Editing a minibinder against nuclear transport factor 2

A phenylalanine on the first helix of nuclear transport factor 2 from Blepharisma stoltei offers an aromatic ring to an approaching binder. The site around it takes in helical surface, the start of the chain, and a pair of strands joined by a glycine-rich turn.

Target sequence: MADINTLGLQFAQFYYNGFQTNRESLRVLFNADSMLTFESDQFKGADAIIGKFHSLTAQSIVHHILTLDVQPSTTPGSMIILITGQLQMDQDAPLKFSQVFHLIPSGGSYICTNILFRLNLG

Starting design, a helical minibinder of 68 residues: SEREKFLELFKNLVKAMARMMVKSAKSKEEAREILEKSREQYERNLEDPDYLEAALEALDEVEEELNQ

Folding the sequences together gives this model.
Amino acid sequence: MADINTLGLQFAQFYYNGFQTNRESLRVLFNADSMLTFESDQFKGADAIIGKFHSLTAQSIVHHILTLDVQPSTTPGSMIILITGQLQMDQDAPLKFSQVFHLIPSGGSYICTNILFRLNLG
Amino acid sequence: SEREKFLELFKNLVKAMARMMVKSAKSKEEAREILEKSREQYERNLEDPDYLEAALEALDEVEEELNQ
């Protein structure tokens, strides 16, 4: 049965596994209008976003989801996903993070129009 | 393997996305049009044959659900 919570979970699992093992594969999630806020930096478009992902220098980045919340947004079929969790870069101590995705139906699939990522440092 | 696990996650995501999109369809005809548009999009955009196969299998499974 289709529901937004199932899609949100499947999206997050694909996203974080792809981020760990095959960042180029995440390019299909973005178009020219997609925007990423990564800490204080902003990137627009699939090339810039994927370029940022490739620029991260840690040899291993592993995400663990602690909470996941999904709400429909104003466009039919679209949704906002909020994740809190822990990430571990290499052998460093895990860091808490928050991440937001906005997904819309587009062209027979979904496009992530907005991604925000913030380490919870303080 | 990590590749096999990732392909499985991809297939599951494609199924979840397709189910959500066809849930919004007003008829089985519209749902089939959505699935056909999805096939064309993946055929155009996915260069890796294993990813394309996974996506098309996912869409076939969703279309079969529609036919029940």
């Amino acid at each position: 049965m289709a529901d937004i919570n199932t899609l949100g979970l499947q999206f997050a699992q694909f996203y974080y596994n792809g981020f760990q093992t095959n960042r180029e594969s995440l390019r299909v999630l973005f178009n020219a209008d997609s925007m990423l806020t990564f800490e204080s930096d902003q990137f627009k478009g699939a090339d810039a976003i994927i370029g940022k992902f490739h620029s991260l220098t840690a040899q291993s980045i592993v995400h663990h989801i602690l909470t996941l919340d999904v709400q429909p947004s104003t466009t039919p079929g679209s949704m906002i996903i909020l994740i809190t969790g822990q990430l571990q870069m290499d052998q460093d101590a895990p860091l808490k993070f928050s991440q937001v995705f906005h997904l819309i139906p587009s062209g027979g699939s979904y496009i992530c129009t907005n991604i925000l990522f913030r380490l919870n440092l303080g | 393997s990590e590749r096999e696990k990732f392909l499985e996650l991809f297939k599951n995501l494609v199924k979840a996305m397709a189910r959500m999109m066809v849930k919004s369809a007003k008829s089985k005809e519209e749902a089939r049009e959505i699935l056909e548009k999805s096939r064309e999009q993946y055929e155009r955009n996915l260069e890796d044959p294993d990813y394309l196969e996974a996506a098309l299998e996912a869409l076939d499974e969703v279309e079969e659900e529609l036919n029940q």

The structures and binding outcomes here are all computed predictions, with no experimental measurements behind them. Each mutant carries one edit to the working design, meaning the best binder so far, and is compared with it. Edited residues always belong to the binder.

1. M17->F replaces a methionine on binder helix 1 that rests against target L7 and Y110. The M17->F form is predicted to grip the target about as tightly as the starting design. The ring meets the same partners, so either hydrophobic side chain appears to serve. M17 stays.

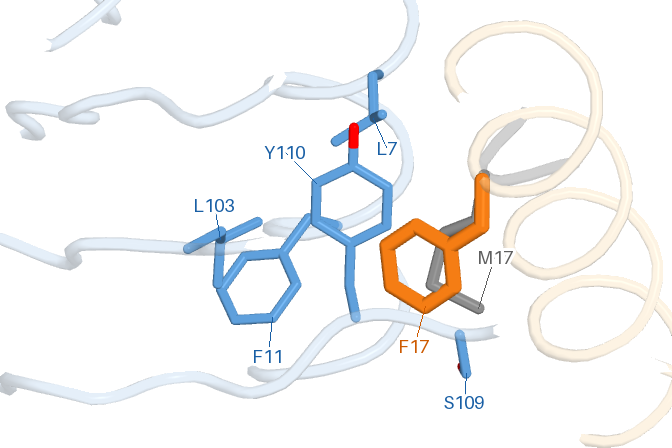
M17->F, with the old side chain in gray, the new one in orange, and target residues including L7, F11 and Y110 in blue. Here and below, any dashes link polar atoms that lie close in one sampled model; a bond that most other predictions lack is treated as absent in the text.

2. S38->A removes the hydroxyl from a helix 2 serine that touches target G108 and hydrogen-bonds to its backbone. The edit is computed to be unfavorable for binding. Alanine still touches G108, but the hydrogen bond is gone, which probably accounts for the loss. S38 is retained.

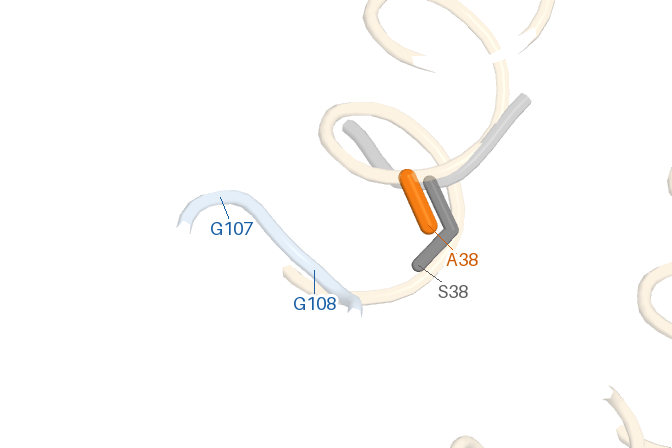
S38->A beside target G107 and G108.

3. Y42->N puts a short amide in place of a helix 2 tyrosine that hydrogen-bonds to target S109. Y42->N is a large predicted loss for binding. The mutant cannot be placed reliably on the target, so its contacts are unknown. Asparagine can form hydrogen bonds but may lack the necessary reach and bulk. Y42 stays.

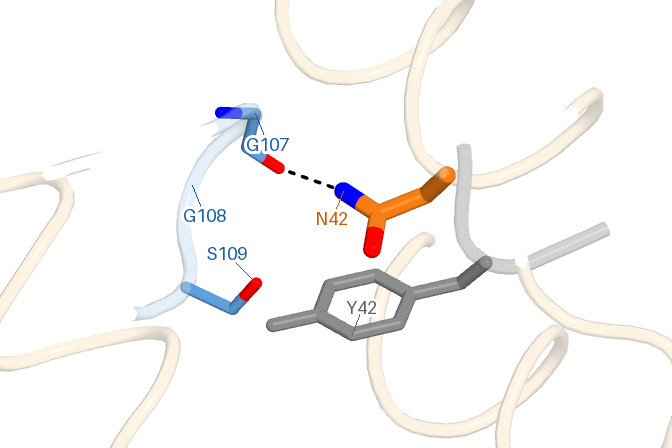
Y42->N with target G107, G108 and S109.

4. Q41->F changes a helix 2 glutamine that only grazes target G107. Provided Q41->F is present, the binder's hold is expected to tighten. The ring lies against target V28 and S109. Elsewhere, binder M21 gains target P105 and binder L46 gains target V28, while binder K37 leaves target G107. Covering more nonpolar surface is the likely benefit. This mutant becomes the working design.

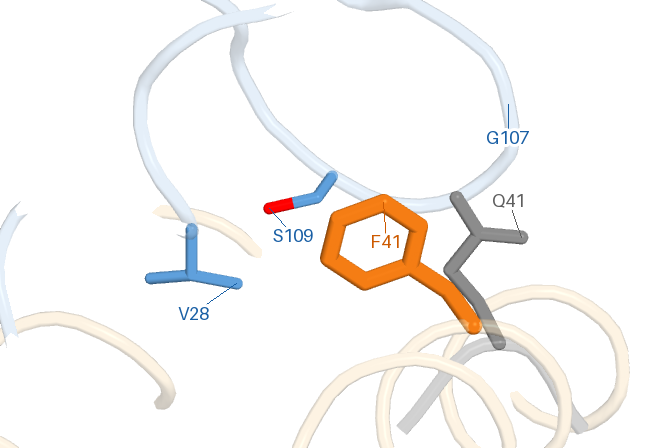
Q41->F with target V28, G107 and S109.

5. S38->N returns to the serine that hydrogen-bonds to the backbone of target G108. Introducing S38->N is predicted to lower binding. Asparagine also bonds to that backbone, but it does not nestle against G108, and the binder shifts on the target. Read alongside the alanine mutant, this suggests that the position needs both small size and a hydrogen bond. S38 stays.

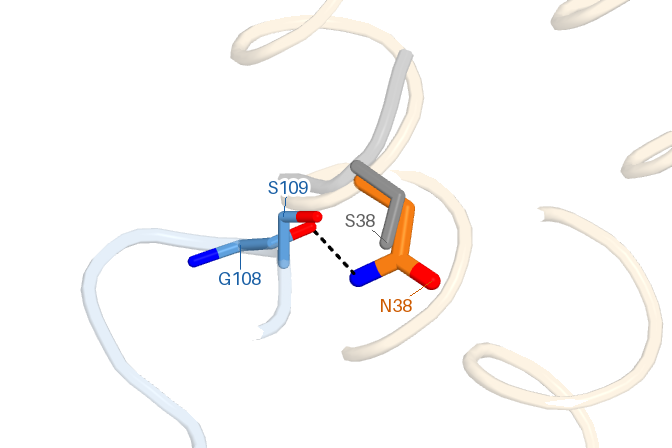
S38->N beside target G108 and S109.

6. L13->M alters a helix 1 leucine seated among target Q10, F11 and F14. The L13->M form is modelled as gripping about as tightly as the working design. Methionine keeps these partners and extends to target L29, although the cost of ordering a more flexible chain may offset the added contact. L13 remains.

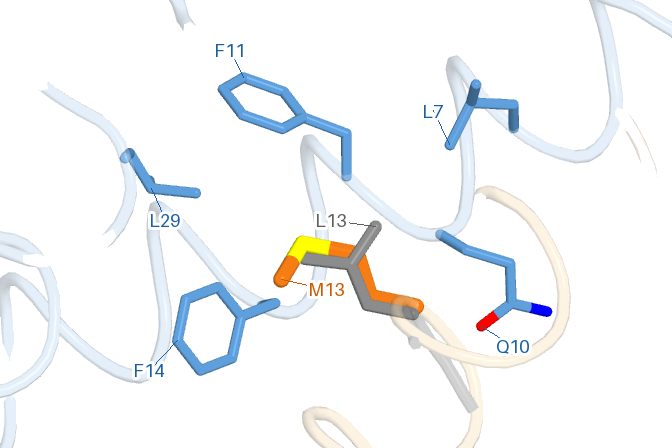
L13->M among target Q10, F11, F14 and L29.

7. F41->N exchanges the helix 2 ring lying on target V28 and S109 for a small polar group. The edit is predicted to be unfavorable for binding. Asparagine touches target G107 instead. Binder M21 loses target P105 and Y110, and binder K23 loses its hydrogen bond to the backbone of target A2. Both amides tried at position 41 fall short of phenylalanine, which points to a need for hydrophobic bulk. F41 is kept.

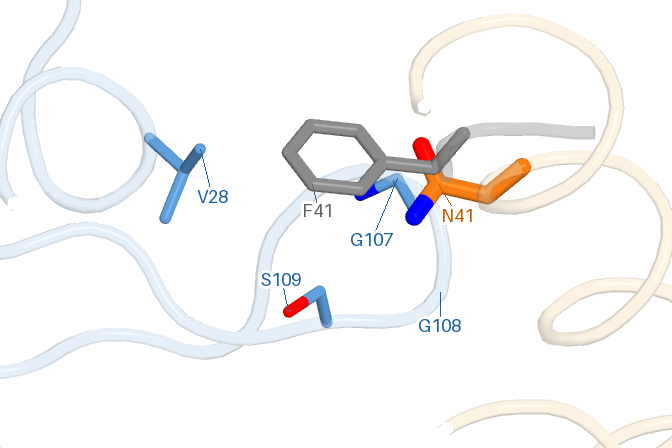
F41->N with target V28, G107, G108 and S109.

8. F6->L trims a helix 1 phenylalanine that, in the working design, contacts target F14, N17, G18, N22 and S25. F6->L is a computed gain for binding. Leucine keeps all of these but S25, while binder L9 gains target F14 and binder F41 gains target I111. The smaller side chain may let the binder settle more snugly. The edit joins F41 in the working design.

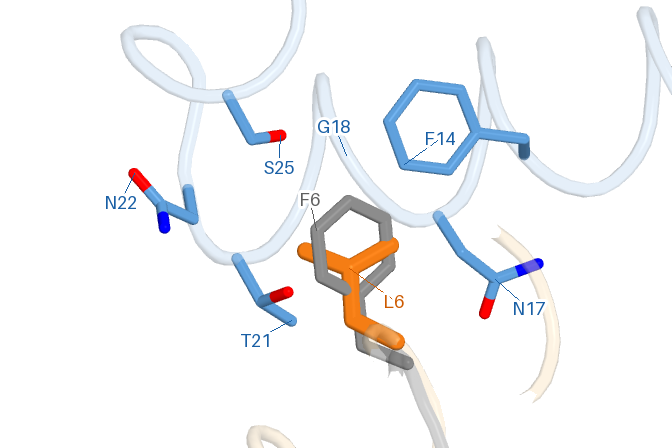
F6->L with target F14, N17, G18, N22 and S25.

9. L13->Y places an aromatic ring where leucine meets target Q10, F11 and F14. With L13->Y present, the predicted hold stays much the same. Tyrosine adds target L7 and L29, and binder M17 gains target S109. However, binder M21 loses target P105 and binder F41 loses target I111, so the changes may cancel. L13 stays.

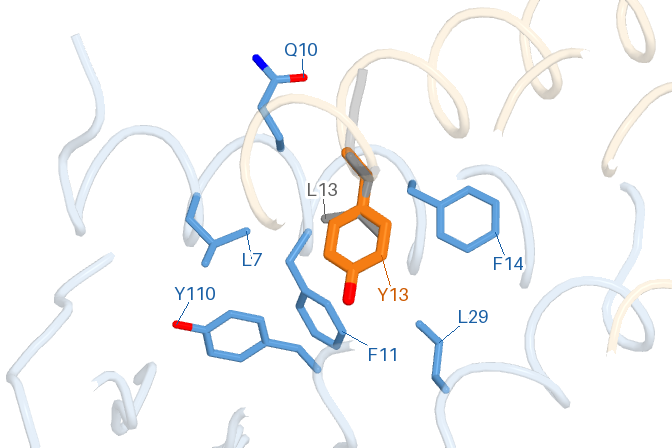
L13->Y among target L7, Q10, F11, F14 and L29.

10. K37->M removes the charge from a helix 2 position that now rests on target G108. Introducing K37->M is expected to leave binding intact. Methionine touches both target G107 and G108, but glycines have no side chains to bury, so there is probably little to gain. K37 is retained.

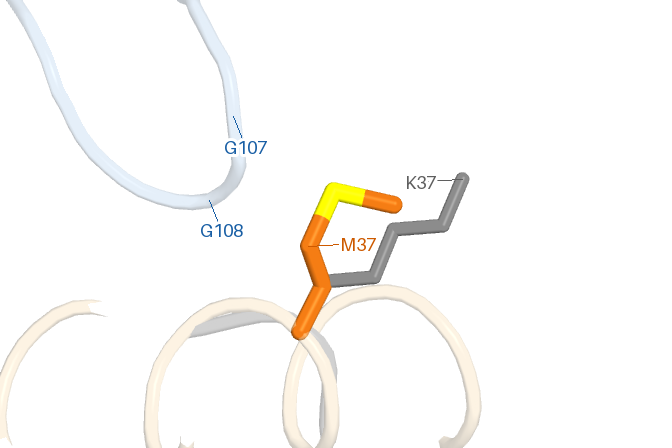
K37->M beside target G107 and G108.

11. K5->Y replaces a helix 1 lysine that only brushes target N17. The K5->Y form is predicted to grip with about the same strength. Tyrosine makes the same glancing contact, and a ring presumably adds little when it has no surface to lie on. K5 stays.

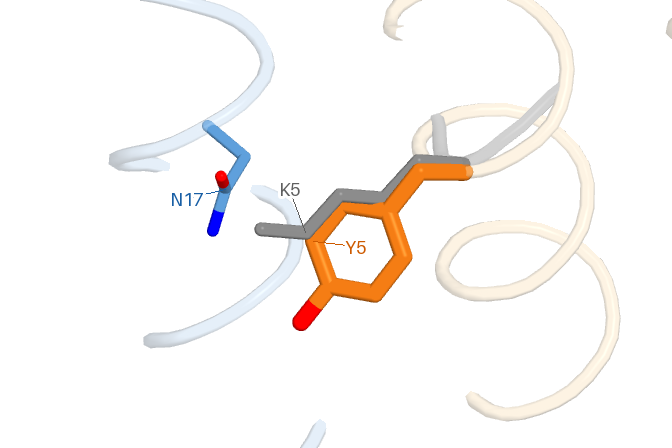
K5->Y near target N17.

12. M21->Y changes a helix 1 methionine lying across target P105, G108, S109 and Y110. The edit is modelled as neutral for binding. Tyrosine keeps those contacts and hydrogen-bonds to the backbone of target S106, G108 and S109. Binder M20 gains target A2, while binder F41 loses target I111. Polar groups must give up water to bond with each other, which may explain why the new bonds bring no net benefit. M21 remains.

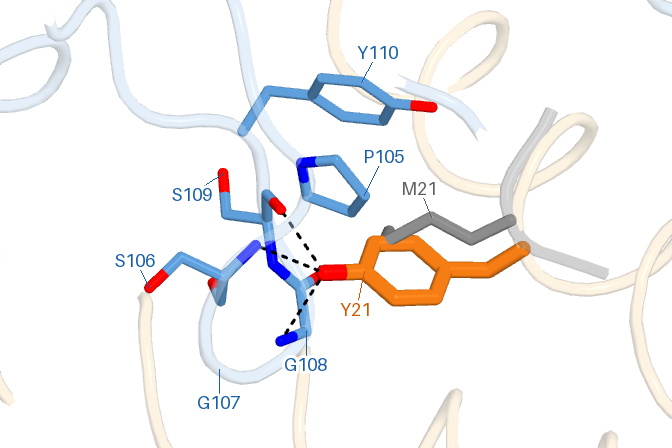
M21->Y against the target segment from P105 to Y110.

13. R19->G removes a helix 1 side chain that leans on target A2. R19->G is binding-neutral in the prediction. Glycine scarcely reaches A2, and binder F41 loses target I111, suggesting that neither contact contributes much. The working design keeps R19.

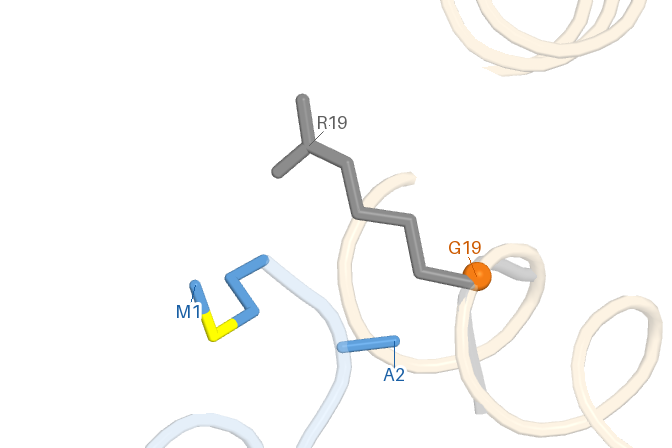
R19->G near target M1 and A2.

14. L9->R puts a charge where a helix 1 leucine contacts target Q13, F14 and N17. With L9->R present, the computed hold is about unchanged. Yet the binder adopts a different pose, in which arginine has no consistent target partner. The contacts do not explain the tie, and it is weak evidence that the original pose tolerates arginine. L9 stays.

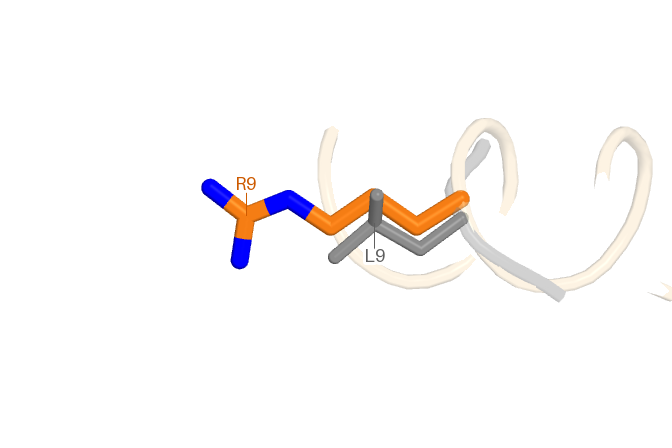
L9->R, with the old binder laid onto the new pose and no target residue close enough to be drawn.

15. K5->R swaps one positive side chain for another at the helix 1 position that skims target N17. Introducing K5->R is predicted to leave binding as it is. Arginine, like lysine and tyrosine, hardly meets N17, as would be expected at the rim of an interface. K5 is retained.

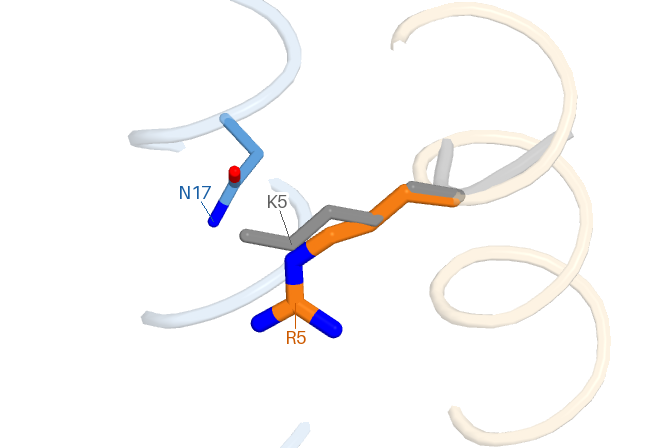
K5->R near target N17.

16. F10->N replaces a helix 1 phenylalanine that lies against target F14. The F10->N form is predicted to grip far less tightly. Asparagine still touches F14, while binder M20 gains target A2 and binder F41 loses target I111. Those same side effects accompany the neutral M21->Y edit, so the likelier cause is local: a small polar amide substitutes poorly for one hydrophobic ring against another. F10 stays.

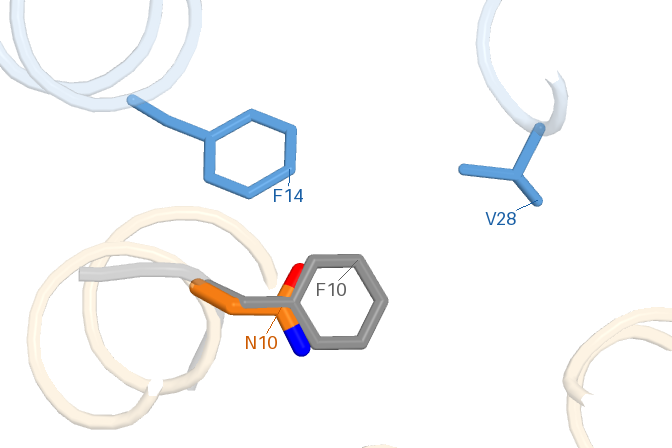
F10->N with target F14 and V28.

17. R19->D reverses the charge of the helix 1 arginine that touches target A2. The edit is computed to be neutral for binding. Aspartate keeps the contact, and together with the glycine mutant this suggests that neither charge nor length matters much here. R19 remains.

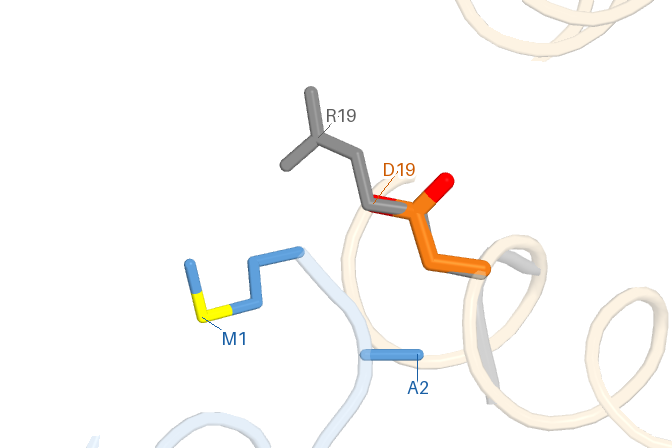
R19->D near target M1 and A2.

The best design overall carries Q41->F and F6->L. It is predicted to bind far better than the starting design, and its interface is modelled with confidence.

Final sequence: SEREKLLELFKNLVKAMARMMVKSAKSKEEAREILEKSREFYERNLEDPDYLEAALEALDEVEEELNQ

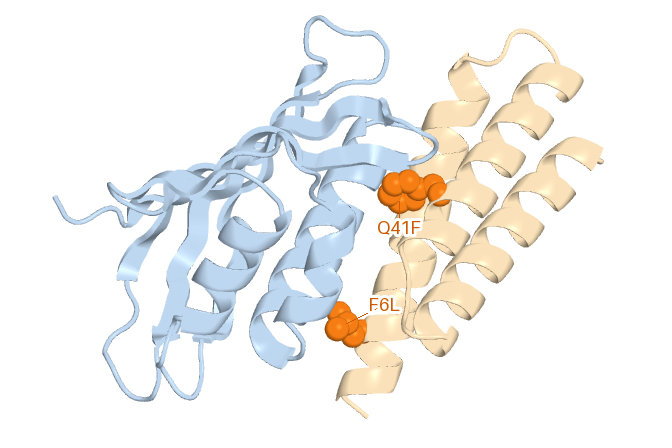
The final complex, with the target in pale blue, the binder in pale orange, and the side chains from F6->L and Q41->F as orange spheres.

The predictions favor a binder that lays a hydrophobic helical face along the target's first helix. Binder L6, L9, F10 and L13 gather around target F14, while binder M17 and M20 cover target L7 and Y110. Position 10 strongly prefers phenylalanine to a small amide, whereas position 6 does better with leucine than with phenylalanine. Positions 13, 17 and 21 accept the larger side chains tried without any clear benefit.

On binder helix 2, the predictions favor a hydrophobic ring at position 41 against target V28 and S109, a compact serine at 38 bonded to the backbone of target G108, and a tyrosine at 42 bonded to target S109. Binder positions 5, 19 and 37 appear permissive, and extra contacts alone do not ensure a predicted gain. The edits to avoid are those that put a short polar side chain in place of the rings at 10, 41 or 42, and those that enlarge S38 or remove its hydroxyl.